A binder for this site on probable deoxycytidylate deaminase faced a problem of mixed chemistry. Nonpolar side chains on the target's helices lay among charged lysines and beside loops with exposed polar groups, so covering the greasy surface risked stripping water from groups that would then need new partners.

Target sequence: MTDNKEVMNIKDQKEIKKRDDVIGWDDLFMGIAFMAGTRSKDPCTQVGACIVDQHKRIVSVGYNGMPEGCHDDKFPWGKDPNDPLKNKHTFVCHAELNAILNRHGADIRGSTIFVSLFPCNQCAKLIIQSGLKEIVYYCDKHAEKPSTIASKMMLDAASIKYRVYVPEKKVILVDLAKKFVSLMTTSAEIEP

Starting design, a 64-residue minibinder with two helices: SDDEENIEIRKALFEILLGKVKILERLERALRKSSSGKDRKDLKFAINIVEDGIVEVFLDLMSR

All structures and binding changes were computed, and none was measured at the bench. Each design was made from, and compared with, the best one so far, called the template. Substitutions always refer to the binder.

## Design 1: L17K+E28Y+F58I

The L17K+E28Y+F58I variant showed far poorer predicted binding. In helix 1, L17 had rested against target F180 and V181, and E28 had formed a salt bridge with target K178. In helix 2, F58 had covered target L176, A177 and F180. No reliable pose emerged. Burying a charge, breaking an ion pair and losing an aromatic ring were all plausible costs, but could not be separated.

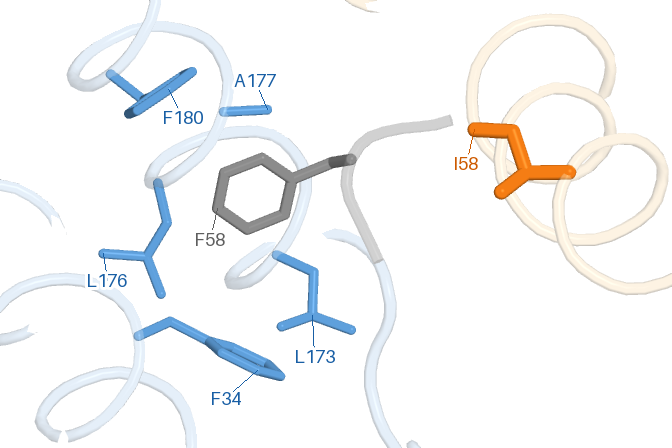
F58I overlaid on the template's pose near target F34, L173, A177 and F180, with the old side chain gray, the new one orange and target residues blue. In every panel, a dashed line is a polar contact in that particular model; only those that persist from model to model count as bonds in the text.

## Design 2: L59F

L59F was modeled next, and it appeared to impair binding. The helix 2 leucine had sat against target F34 and Y138. Phenylalanine might seem a natural partner for those rings, but the model could not place the variant with confidence. Perhaps the large, rigid side chain fitted the space poorly.

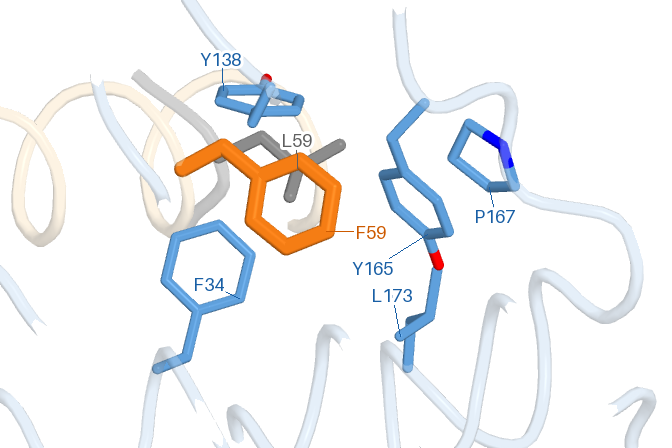
L59F with target F34, Y138, Y165, P167 and L173.

## Design 3: V55A

The V55A variant was predicted to associate less readily than the template. V55, in helix 2, had touched target K170 and L173. The new pose was uncertain, but alanine's lone methyl group probably left some of that surface uncovered.

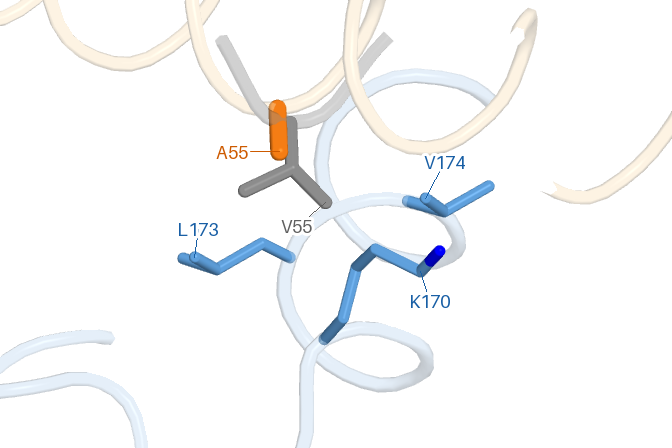
V55A beside target K170, L173 and V174.

## Design 4: D3N+N6K+M62F

In silico, D3N+N6K+M62F lowered affinity. Early in helix 1, D3 had made a salt bridge and a backbone hydrogen bond with target K79, while N6 had hydrogen-bonded to the backbone of target C44. M62, late in helix 2, had lain against target F34 and F180. No dependable pose showed whether the more positive helix 1 or the stiffer side chain at 62 mattered more.

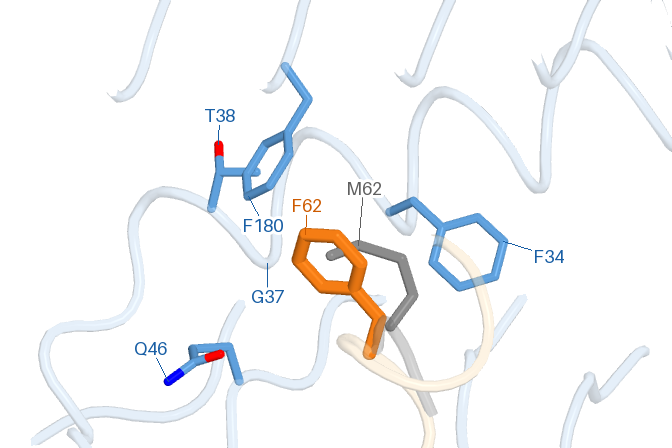
M62F among target F34, G37, T38, Q46 and F180.

## Design 5: D3A+R10P+M62V

The D3A+R10P+M62V variant showed much poorer computed binding, and its placement was unresolved. Alanine could not pair with target K79, and valine had less reach than methionine toward target F34 and F180. R10 had contacted target C44 and hydrogen-bonded to target Q46. Proline, lacking a backbone NH, may also have distorted helix 1.

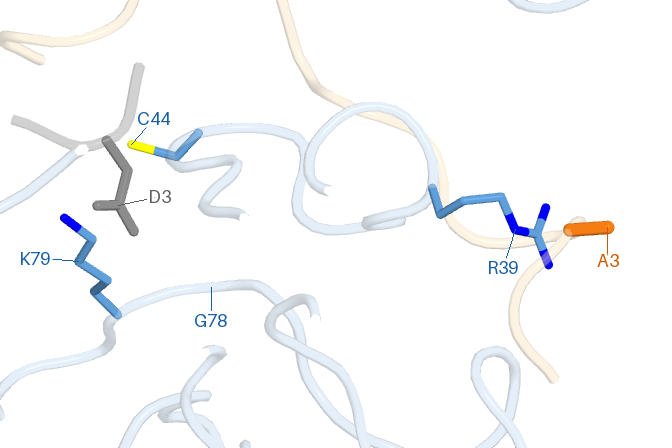
D3A overlaid on the template's pose near target R39, C44, G78 and K79.

## Design 6: R64E

When R64E was modeled, it appeared to weaken binding. This final residue, just beyond helix 2, had used its backbone to hydrogen-bond to target T45. Glutamate could in principle do the same, so that contact did not explain the loss. Charge reversal may have mattered, but there was no trustworthy pose to check.

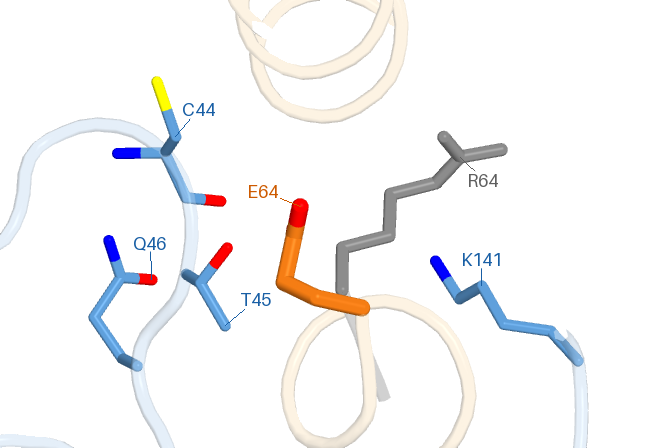
R64E near target C44, T45, Q46 and K141.

## Design 7: R10A

R10A was expected to associate far less readily than the template. Alanine could neither reproduce arginine's hydrogen bond to target Q46 nor offer much surface to target C44, and no convincing pose was found. This template apparently relied on something arginine supplied, although trimming a side chain removes charge, hydrogen bonding and bulk all at once.

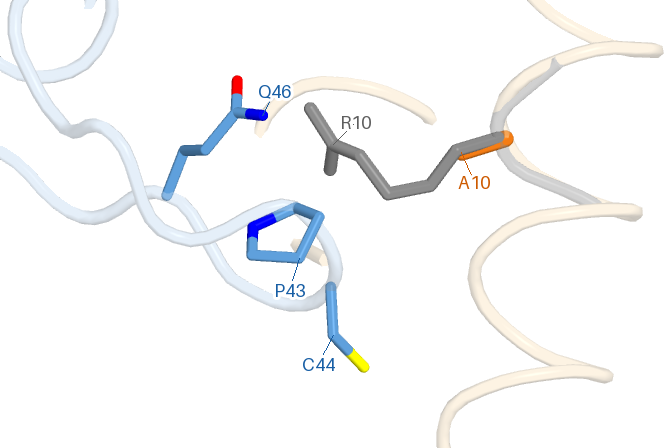
R10A overlaid on the template's pose beside target P43, C44 and Q46.

## Design 8: L24D

In silico, L24D sharply lowered affinity. L24, in helix 1, had leaned on target K178. An acid beside a lysine sounds attractive, but most of a lysine side chain is hydrocarbon. The pose was uncertain, though aspartate probably sacrificed nonpolar contact, and it also tends to destabilize the middle of a helix.

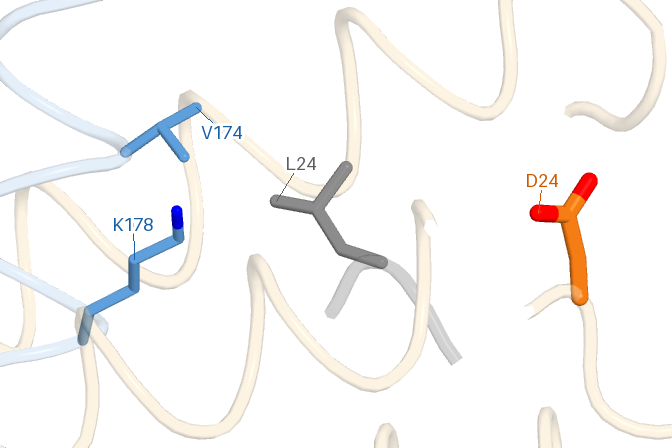
L24D overlaid on the template's pose near target V174 and K178.

## Design 9: E28H+V55I+R64V

The E28H+V55I+R64V variant showed poorer predicted binding. I55 kept target K170 and L173 and reached V174, but H28 lost the salt bridge to target K178, and V64 only grazed the target around T45. Elsewhere, new contacts included a hydrogen bond from binder D60 to target Y138, while binder L24 and I54 lost hold of target K178 and V174. The losses seemingly outweighed the gains.

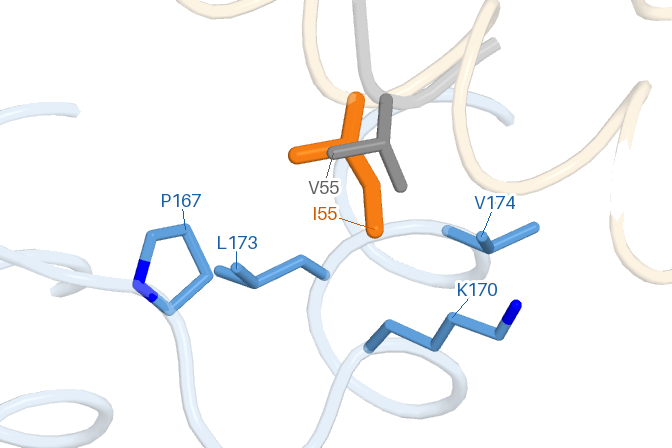
V55I with target P167, K170, L173 and V174.

## Design 10: N6M+L18K+D42S

Modeling N6M+L18K+D42S left binding essentially unaffected. M6 still touched target C44 but gave up the hydrogen bond. K18, in helix 1, retained leucine's contact with target V181 and added a salt bridge to target E189. Position 42, in helix 2, had no lasting target contact before or after. Small gains and losses may have canceled, and the starting design remained the template.

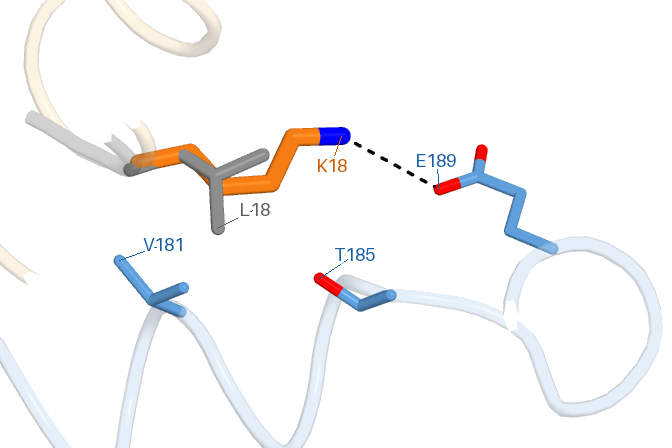
L18K beside target V181, T185 and E189.

## Design 11: R10D+F58H+L59I

The R10D+F58H+L59I variant was predicted to associate much less readily than the template, and had no well-defined pose. Aspartate reversed the charge next to target C44 and Q46. Histidine put a smaller, polar ring where F58 had met target A177 and F180, and isoleucine moved the branch point of the side chain facing target F34 and Y138. Any of these could have contributed.

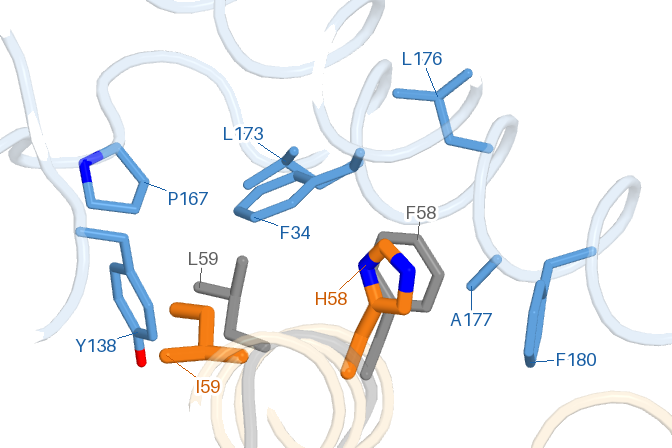
F58H and L59I overlaid on the template's pose near target F34, Y138, L173, A177 and F180.

## Design 12: E25D+N48D+E51Q

In silico, E25D+N48D+E51Q raised affinity. In helix 2, D48 formed a salt bridge with target K170 where asparagine had hydrogen-bonded. Q51 gave up glutamate's salt bridge to that lysine but stayed against target K170 and V174. D25, in helix 1, merely brushed target P192, and E25 had made no stable contact. Net charge was unchanged, so better placement of charge was a plausible explanation, though no substitution was tested alone. This design became the template.

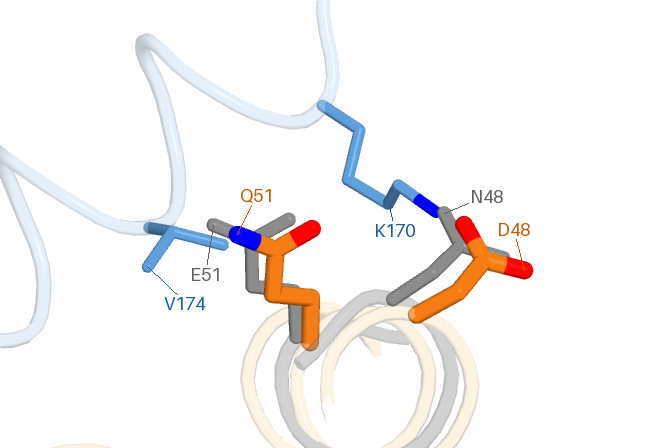
E51Q and N48D with target K170 and V174.

## Design 13: R10V

The R10V variant showed far poorer predicted binding than the new template. Valine could not replace arginine's hydrogen bond to target Q46, and no credible pose was obtained. As with alanine, a short nonpolar side chain apparently could not stand in for arginine in these surroundings.

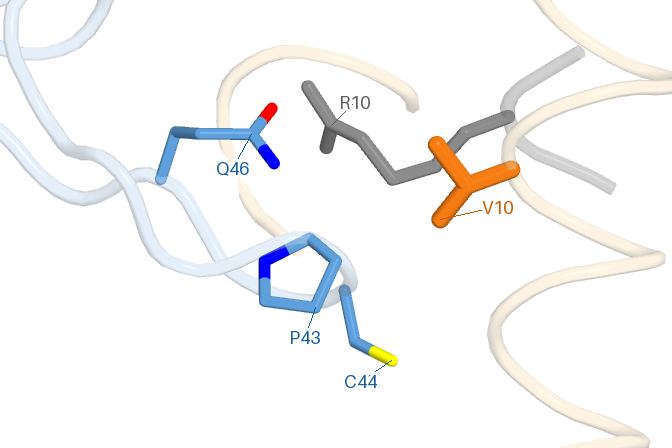
R10V near target P43, C44 and Q46.

## Design 14: N6G+I54V+L59H

N6G+I54V+L59H was modeled next, and it appeared to enhance binding. G6 lost the hydrogen bond to target C44 and hardly touched it, while the smaller V54 in helix 2 still met target V174. H59 lay against target Y138 and C139 instead of F34 and Y138, perhaps a better setting for a compact polar ring.

Other contacts shifted too. Binder R10 gained a hydrogen bond to the target C44 backbone and kept the one to Q46, but no longer packed against that glutamine. Binder D25 paired with target K178, binder D3 lost its salt bridge to target K79, and binder L17 left target F180. The gain could not be assigned to one substitution, and all three entered the template.

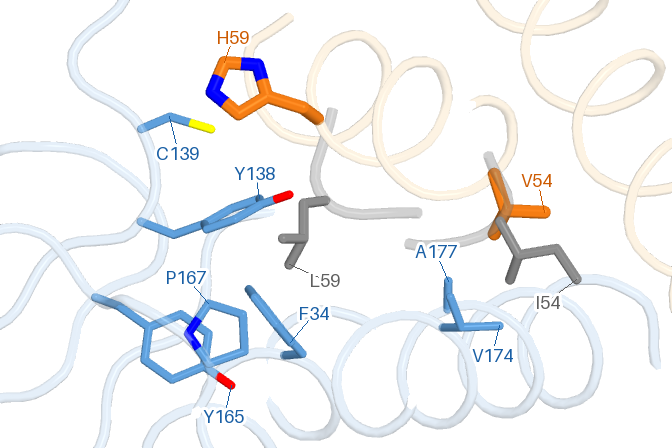
L59H and I54V with target F34, Y138, C139, V174 and A177.

## Design 15: F14N+V21A+M62L

F14N+V21A+M62L was expected to associate far less readily than the template. In helix 1, F14 had covered target V181 and M184, and V21 had touched target K178. M62 had nestled against target F34, Y138 and F180. No clear pose remained. Lost nonpolar surface at 14 and 21 was a likely cost, and branched leucine may have fitted less well than flexible methionine.

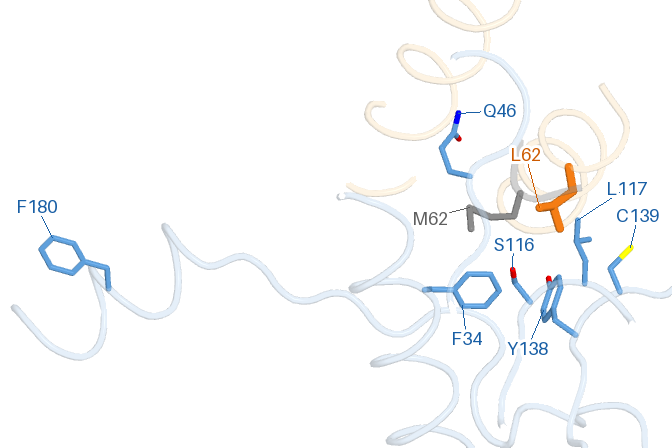
M62L among target F34, Q46, L117, Y138 and F180.

## Design 16: R10V

In silico, R10V raised affinity on this template, and it was kept. V10 still rested against target C44, though the hydrogen bonds to target C44 and Q46 were gone, and binder V55 lost contact with target K170. These contacts did not explain the gain. The same substitution had been strongly unfavorable in design 13, before N6G+I54V+L59H was added. That background may have seated the binder so that valine sufficed, perhaps through G6 one helical turn away.

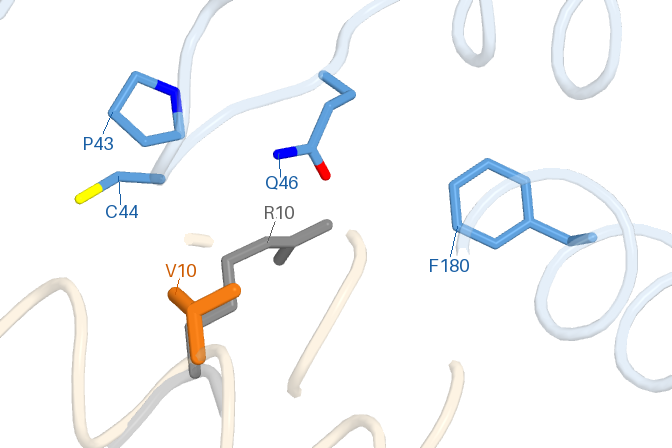
R10V with target P43, C44, Q46 and F180.

## What this target wanted

The best design overall was design 16, carrying N6G+R10V+E25D+N48D+E51Q+I54V+L59H. Its predicted binding was far better than that of the starting design, and its interface was modeled with confidence.

Final sequence: SDDEEGIEIVKALFEILLGKVKILDRLERALRKSSSGKDRKDLKFAIDIVQDGVVEVFHDLMSR

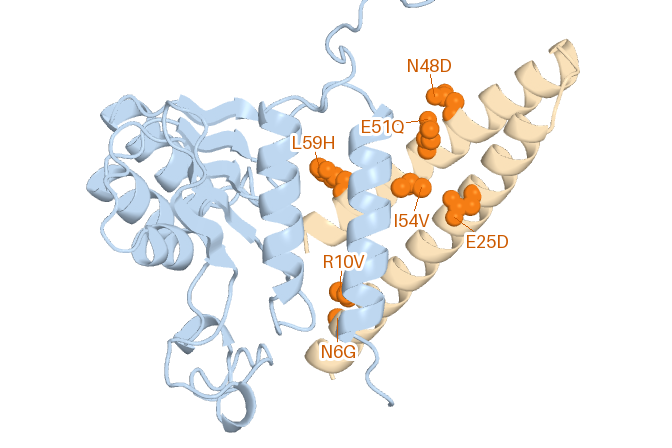
The final complex, with the target pale blue, the binder pale orange and side chains that differ from the start as orange spheres.

The predictions favored a nonpolar core, with binder F14, F58 and M62 around target F180, and the last two also meeting target F34 and Y138. Smaller aliphatic side chains extended it: binder L17 and L18 on target V181, binder V54 on target V174, and binder V55 on target L173. Designs that altered 14, 58 or 62 all fared worse, though always with other substitutions present.

At the target's lysines, the predictions favored both acids and hydrocarbon. Binder D48 and D52 paired with target K170 beside a neutral Q51, while binder D25 and E28 paired with target K178 and binder V21 and L24 lay against it. Along the target's loops, binder D3 held K79, I7 met P43, V10 met C44, H59 touched Y138 and C139, and the R64 backbone bonded to T45.

The clearest things to avoid, each predicted to be unfavorable on its own, were aspartate at 24, alanine at 10 or 55, phenylalanine at 59 and glutamate at 64. Position 10 showed the limits of such rules, because valine was favored over arginine only once N6G+I54V+L59H was in place.